Interviewer: The target is the xylosyltransferase oxt-like protein from Mytilus, possibly just one domain of it: MNPDVSPTAAVSCLIKTCQNGNCVNDSCQCTPNYAGDYCQKAYSLSGCYWNDLPVELIIPLITPQICVDACIKGSYEYAGLRIGYRCKCGTNISDPFQAAMSACDVDCNGDSAYKCGGAQAMSIYHIV

The starting binder is an antibody Fv, numbered sequentially along each chain: VH: EVQLVESGGGLVQPGGSLRLSCAASGFTFSSSLMVWVRQAPGKGLEWVAFITPEGGDGYYADTMKGRFTISRDNSKNTLYLQMNSLRAEDTAVYYCTRHPTTPNNHPVWGQGTLVTVSS VL: DIQMTQSPSSLSASVGDRVTITCSASSSIKYLYWYQQKPGKSPKPWIYRASSLYSGVPSRFSGSGSGTDFTLTISSLQPEDFATYYCQHKGDDGITFGQGTKVEIK

Modelled complex:
């Protein structure tokens, strides 16, 4: 094998099997509420919380699925969104302090069909 | 060492005002949700208000709305409670507490400051 | 508004006894907490998410329940366990405490 060929980050769709999605251009396009390199992880909204999560990622044009996918790569079980663009990851929600869903009223910068937390509260997703 | 120290309590006449302070040390105050809880003598615990790390408007128990204002100064690591139009039933020990923000953090409570509302 | 009702309001027990305290919510709640408070002291965090012990809480303590009915159990009461115990709910209506259960030496 030629060592000068850069390793590909993607496995060809000819051999790649996506669990909950379709392979397009050598990457899995996951159905809603699934994420990961093979769409192997389900996720669901746990709710709106006053809690924070410890690991912040700055991702332009964020959506809940994009944030969840990034947290899966870091081996986190929770993904949270705030202020329409902030993505945070964590391993649990210690001492949950749930807010009314109306406190998570800011549209996601990447897709206005979804809410990405609020000014002070976080939309938190659980990754299964 | 994580510490919360309340001050500003004392004796006040009905209709009067007091401002309570809570000095915080040993943790990142600006990242912490902060809470006031009170306890009347011989009675149970009663939530007063909380404020998020970003500040802005506080969130209050219904019985406190309109009379009490929670605020914070992150540059001074200090939480405040402005109490106006005080009544005898506001007599209590007032506790400052930090809500945990990450796994492995405990809620932290101060020692309390006594407010007595009496003629 | 969710109301939290503890039972009993007080109890007397001997060292070594099994003690059970209940907390009932007026409607279903997701997360319940317990605090221990001794006279003249501030409350101490005790149990979170109904059943998880905070660090430093003795293993003789346990919590259980979901929905509207929750319990705190001490498997073998020790002298340092005589205190008042409060349940707490945190949610979209704010923070609510039960009225407390005082555990006294018999």
């Amino acid at each position: 094998m030629n060592p000068d060929v850069s390793p590909t980050a993607a496995v060809s769709c000819l051999i790649k099997t996506c669990q909950n999605g379709n392979c397009v251009n050598d990457s899995c396009q996951c159905t809603p509420n699934y994420a990961g390199d093979y769409c192997q992880k389900a996720y669901s909204l746990s709710g709106c919380y006053w809690n924070d999560l410890p690991v912040e990622l700055i991702i332009p044009l964020i959506t809940p699925q994009i944030c969840v996918d990034a947290c899966i790569k870091g081996s986190y079980e929770y993904a949270g969104l705030r202020i329409g663009y902030r993505c945070k990851c964590g391993t649990n929600i210690s001492d949950p302090f749930q807010a009314a869903m109306s406190a998570c009223d800011v549209d996601c910068n990447g897709d206005s069909a979804y809410k990405c937390g609020g000014a002070q509260a976080m939309s938190i997703y659980h990754i299964v | 060492e994580v510490q919360l120290v309340e001050s500003g309590g004392g004796l006040v006449q009905p209709g009067g005002s007091l401002r309570l302070s809570c000095a915080a040390s040993g943790f990142t105050f600006s990242s912490s949700l902060m809470v006031w809880v009170r306890q009347a003598p011989g009675k149970g615990l009663e939530w007063v208000a909380f404020i998020t790390p970003e500040g802005g408007d506080g969130y209050y128990a219904d019985t406190m709305k309109g009379r009490f204002t929670i605020s914070r100064d992150n540059s001074k690591n200090t939480l405040y409670l402005q109490m106006n139009s005080l009544r005898a039933e506001d007599t209590a020990v007032y506790y400052c507490t930090r809500h945990p923000t990450t796994p492995n953090n405990h809620p932290v409570w101060g020692q309390g400051t006594l407010v007595t509302v009496s003629s | 508004d969710i109301q939290m009702t503890q039972s009993p309001s007080s109890l007397s027990a001997s060292v070594g006894d099994r003690v059970t305290i209940t907390c009932s919510a007026s409607s279903s709640i997701k997360y319940l907490y317990w605090y221990q408070q001794k006279p003249g002291k501030s409350p101490k965090p005790w149990i979170y998410r109904a059943s998880s012990l905070y660090s430093g809480v003795p293993s003789r303590f346990s919590g259980s329940g979901s929905g509207t009915d929750f319990t705190l159990t001490i498997s073998s009461l020790q002298p340092e366990d005589f205190a008042t115990y409060y349940c707490q709910h945190k949610g979209d209506d704010g923070i609510t405490f039960g009225q407390g259960t005082k555990v006294e030496i018999k």

Where is the site?

Designer: Mostly on target loops around Trp50, Asp95, Phe97 and Gln120, with Tyr49 and Arg82 on strands. All structures and binding effects here are computed, not measured.

Interviewer: What does heavy-chain Phe50→Leu do in the opening round?

Designer: It is predicted to bind far worse. This CDR-H2 ring rests against target Trp50 and Phe97, and with leucine no reliable pose emerges. A smaller, nonaromatic side chain probably fits those rings poorly.

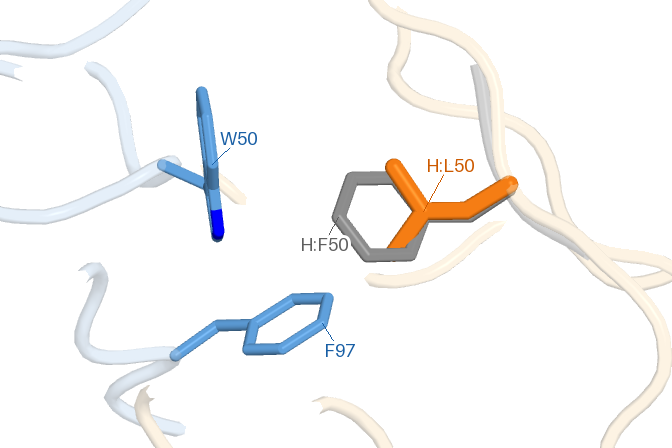
Heavy-chain Phe50→Leu overlaid on the earlier pose, with the old side chain gray, the new one orange, and target Trp50 and Phe97 blue. These views use one predicted model apiece and draw its polar contacts as dashes; the description keeps to bonds found in a majority of the models.

Interviewer: And heavy-chain Phe50→Met/light-chain Tyr31→Trp?

Designer: The modelled interaction gets much weaker, leaving the pose uncertain. Methionine removes that same ring. Tyr31, in CDR-L1, touches target Pro96 and hydrogen-bonds to target Tyr49, and tryptophan lacks its hydroxyl. Either change could be responsible.

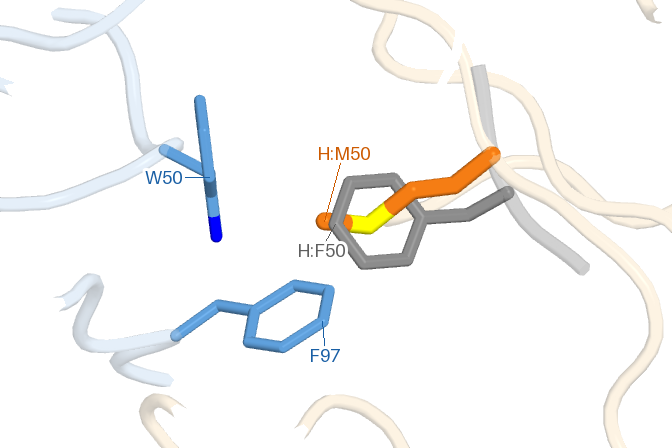
Heavy-chain Phe50→Met beside target Trp50 and Phe97.

Interviewer: What about heavy-chain Asp57→Gly/light-chain Tyr31→Gln?

Designer: That underperforms badly in silico, with no dependable pose. Asp57 in CDR-H2 only grazes target Gln120, so I suspect the loss of Tyr31's ring, though glycine could also loosen its loop.

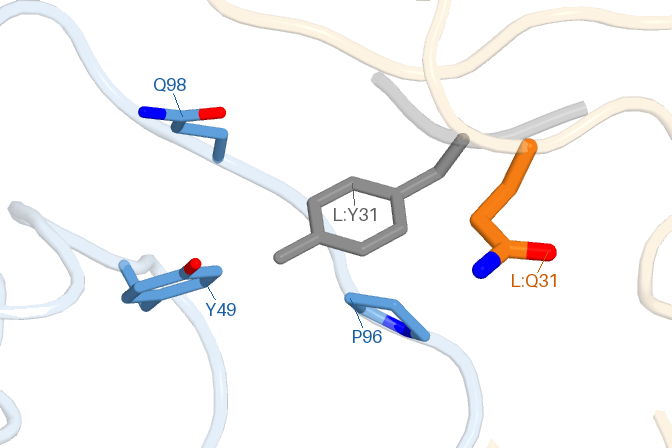
Light-chain Tyr31→Gln near target Tyr49, Pro96 and Gln98.

Interviewer: How does heavy-chain Leu33→Gln/light-chain Tyr31→Gly fare?

Designer: It is predicted to bind much worse and cannot be placed confidently. Leu33 in CDR-H1 lies against target Trp50 and Phe97. Glutamine makes that spot polar while glycine strips away Tyr31's side chain, so both plausibly cost packing.

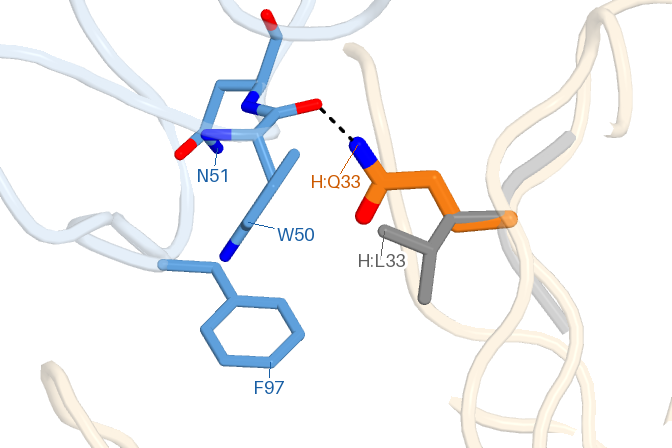
Heavy-chain Leu33→Gln with target Trp50, Asn51 and Phe97.

Interviewer: Light-chain Tyr54→Ala/Lys90→Asn?

Designer: The modelled interaction weakens sharply, and the pose is unresolved. Alanine cannot make the hydrogen bond from CDR-L2's Tyr54 to target Asp95. Asparagine lacks the long hydrocarbon stretch that CDR-L3's Lys90 probably lays against target Phe97.

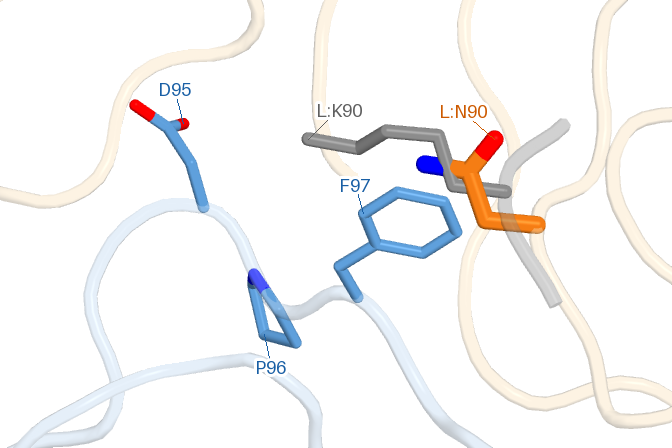
Light-chain Lys90→Asn near target Asp95, Pro96 and Phe97.

Interviewer: What happens with heavy-chain Phe50→Leu/Tyr59→Gln?

Designer: It underperforms in silico. Leucine keeps target Phe97 but loses Trp50. In the same loop, glutamine gives up Tyr59's packing on target Trp50 and hydrogen bond to Gln120, although heavy-chain Glu54 now touches that glutamine. The contacts don't explain why this pair suffers less than Phe50→Leu alone.

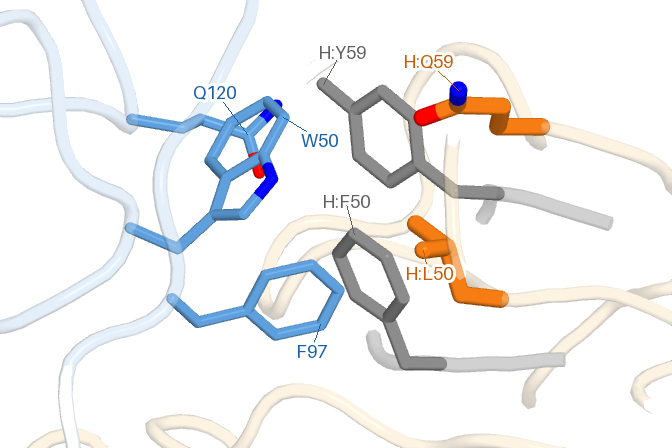
Heavy-chain Phe50→Leu/Tyr59→Gln with target Trp50, Phe97 and Gln120.

Interviewer: And light-chain Tyr54→Ala/Gly94→Tyr?

Designer: This is predicted to bind far worse, without a trustworthy pose. The hydroxyl serving target Asp95 is gone again. A bulky ring at CDR-L3's Gly94, which only brushes target Phe97, may also interfere.

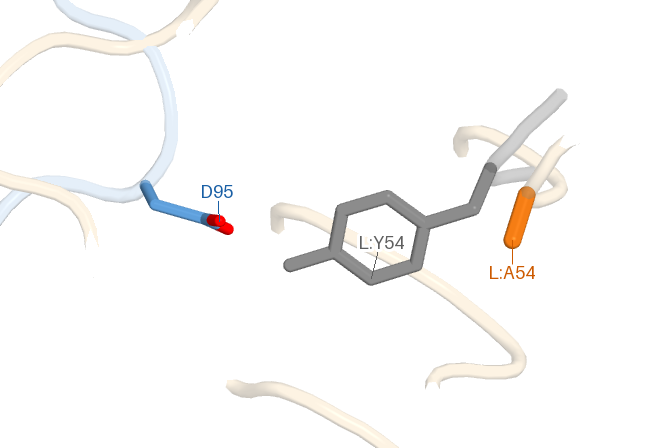
Light-chain Tyr54→Ala overlaid on the earlier pose beside target Asp95.

Interviewer: What about light-chain Lys90→Pro/Gly94→Arg?

Designer: The modelled interaction gets stronger, making this the current lead. Proline keeps the packing on target Phe97, which arginine hardly reaches. Nearby, light-chain Asp92 gains a backbone hydrogen bond to target Trp50 and leaves Ala99. The pair may settle CDR-L3 into a better shape, but neither change can be credited alone.

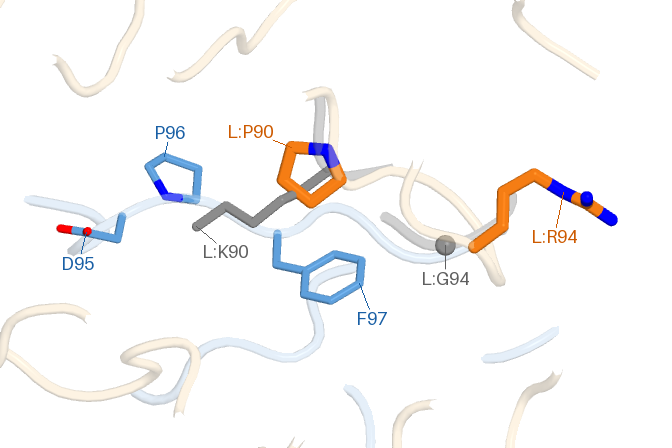
Light-chain Lys90→Pro/Gly94→Arg near target Asp95, Pro96 and Phe97.

Interviewer: How does heavy-chain Pro103→Met/light-chain Pro90→Arg compare?

Designer: It is predicted to bind worse than the current lead. In CDR-H3, methionine trades proline's contact with target Pro54 for Asn92 and Ser94. Arginine still touches target Phe97 and adds a salt bridge to Asp95. Light-chain Asp93 gains hydrogen bonds, but its neighbor Asp92 loses the one to target Trp50. Removing the prolines may relax both loops enough to outweigh the gains.

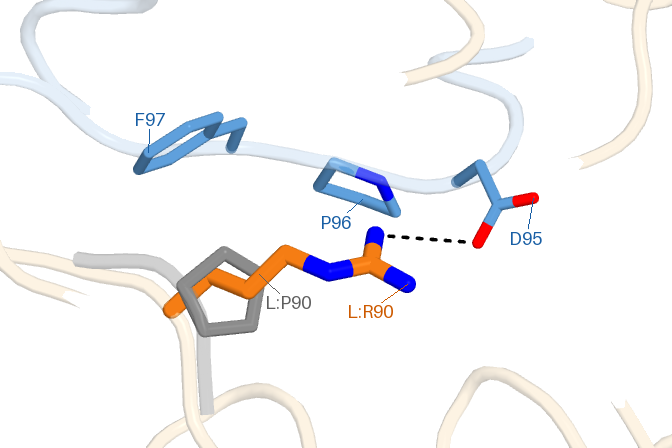
Light-chain Pro90→Arg with target Asp95, Pro96 and Phe97.

Interviewer: Heavy-chain Leu33→Ser/light-chain Tyr54→Leu?

Designer: That underperforms heavily in silico, and no clear pose forms. Serine is probably too small and polar for target Trp50 and Phe97, and leucine cannot hydrogen-bond to target Asp95.

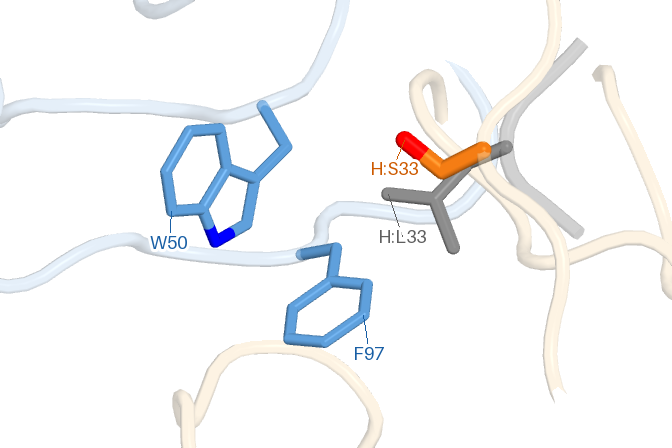
Heavy-chain Leu33→Ser overlaid on the earlier pose with target Trp50 and Phe97.

Interviewer: What does heavy-chain Glu54→Trp do?

Designer: It is predicted to bind better and becomes the current lead. This CDR-H2 glutamate forms a salt bridge with target Arg82, whereas tryptophan spreads across target Asp52, Arg82, Gln120 and Met122. Broad packing seems worth more here than the charge pair, even with a CDR-H3 backbone bond to target Asp52 lost.

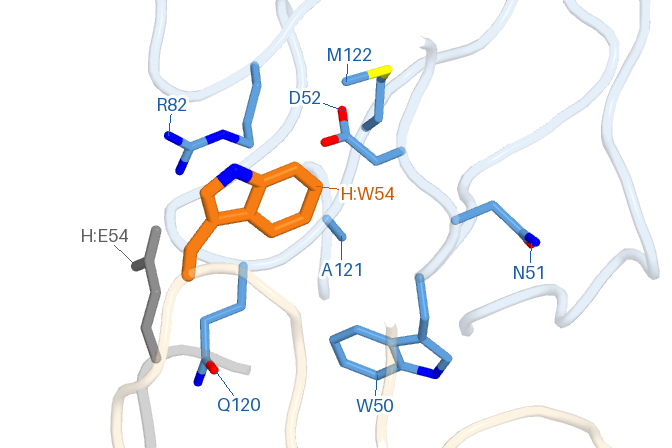
Heavy-chain Glu54→Trp among target Asp52, Arg82, Gln120 and Met122.

Interviewer: And heavy-chain Phe50→Ala/Trp54→Phe?

Designer: The modelled interaction becomes far weaker. Phenylalanine covers tryptophan's patch and also reaches target Asn51 and Ala121. Alanine, however, keeps only target Trp50 and loses Phe97, while heavy-chain Thr52 loses its hydrogen bond to target Gln120. Earlier rounds make the missing Phe50 ring the likelier cause.

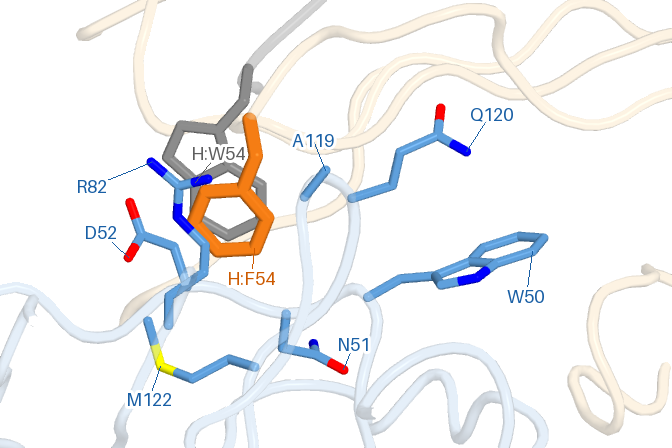
Heavy-chain Trp54→Phe near target Asn51, Asp52, Arg82, Gln120 and Met122.

Interviewer: What about light-chain Tyr33→Ser?

Designer: It underperforms in silico. This CDR-L1 tyrosine presses on target Asp95 and hydrogen-bonds to the backbone of Pro96. Serine scarcely reaches Asp95, and light-chain Tyr54 stops packing there too. The hydroxyl apparently needs the ring's reach.

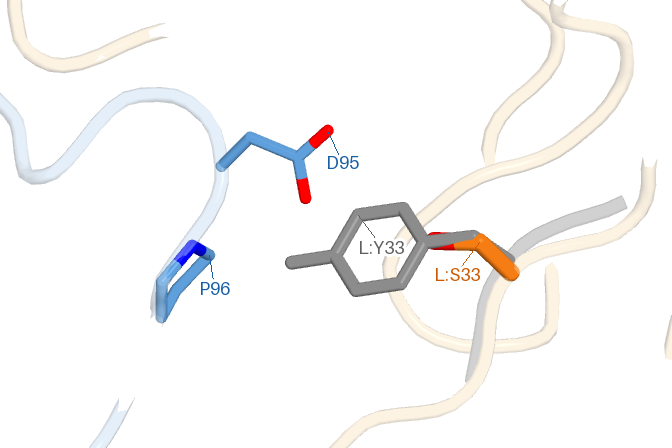
Light-chain Tyr33→Ser beside target Asp95 and Pro96.

Interviewer: Heavy-chain Asp57→Arg/Pro103→Thr?

Designer: Predicted binding is about the same, so the current lead stays. Position 57 remains marginal to target Gln120 despite the reversed charge. Threonine replaces proline's packing on target Asn92 with a hydrogen bond, perhaps an even trade.

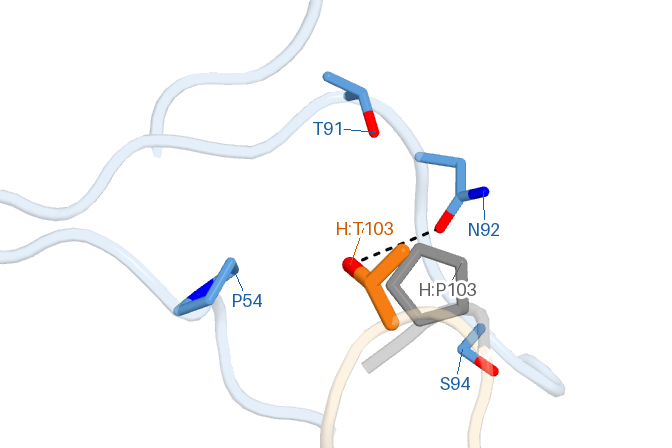
Heavy-chain Pro103→Thr near target Pro54, Asn92 and Ser94, with the old binder overlaid on the new pose.

Interviewer: How does heavy-chain Leu33→Asn/light-chain Gly91→Ser do?

Designer: It is predicted to bind worse. Asparagine hydrogen-bonds to the backbone of target Trp50 but gives up leucine's packing on Trp50 and Phe97, probably a poor exchange. Serine in CDR-L3, like glycine, only skims target Phe97 and Gln98.

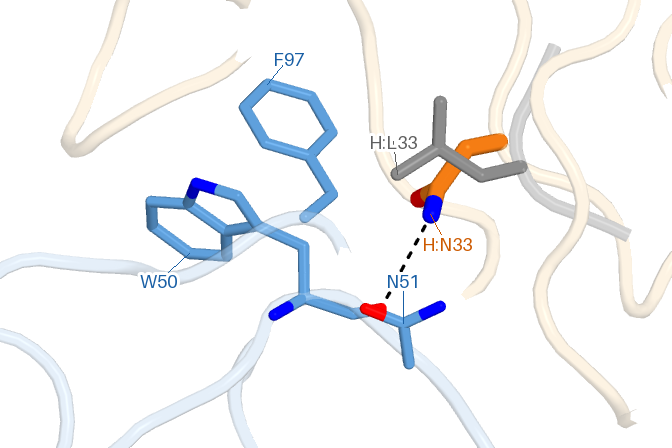
Heavy-chain Leu33→Asn with target Trp50, Asn51 and Phe97.

Interviewer: And heavy-chain His99→Phe/light-chain Gly91→Gln?

Designer: This outperforms the current lead in silico and replaces it. In CDR-H3, histidine touches target Phe97, while phenylalanine packs on both Phe97 and Asp95. Glutamine stays peripheral, but neighboring light-chain Asp92 gains packing and a hydrogen bond at target Ala100. Heavy-chain Thr101 also regains its backbone bond to target Asp52. The more hydrophobic ring plausibly helps, though its effect isn't isolated.

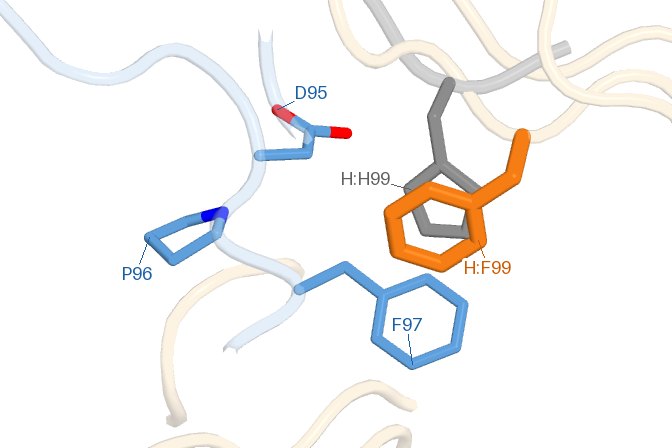
Heavy-chain His99→Phe beside target Asp95, Pro96 and Phe97.

Interviewer: Which design comes out best?

Designer: That one, carrying heavy-chain Glu54→Trp/His99→Phe and light-chain Lys90→Pro/Gly91→Gln/Gly94→Arg. It has a confident modelled interface and is predicted to bind far better than the start.

Its sequence is: VH: EVQLVESGGGLVQPGGSLRLSCAASGFTFSSSLMVWVRQAPGKGLEWVAFITPWGGDGYYADTMKGRFTISRDNSKNTLYLQMNSLRAEDTAVYYCTRFPTTPNNHPVWGQGTLVTVSS VL: DIQMTQSPSSLSASVGDRVTITCSASSSIKYLYWYQQKPGKSPKPWIYRASSLYSGVPSRFSGSGSGTDFTLTISSLQPEDFATYYCQHPQDDRITFGQGTKVEIK

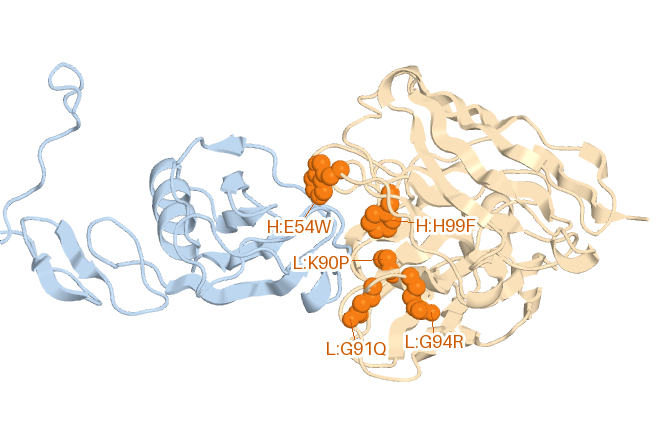
The whole final complex, with the target pale blue, the binder pale orange and side chains that differ from the start as orange spheres.

Interviewer: What does this target want from a binder?

Designer: The predictions favor nonpolar cover for target Trp50 and Phe97, from heavy-chain Leu33, Phe50 and Phe99 and light-chain Pro90. They favor a broad ring at heavy-chain 54 against target Arg82, and tyrosines that both pack and hydrogen-bond: heavy-chain Tyr59 at target Trp50 and Gln120, and light-chain Tyr31, Tyr33 and Tyr54 along target Tyr49, Asp95 and Pro96. Heavy-chain 57 and 103 look more tolerant.

Much of this rests on paired changes, but the predictions argue against shrinking Phe50, making Leu33 polar, removing those tyrosines, or assuming that a new salt bridge or hydrogen bond repays lost packing.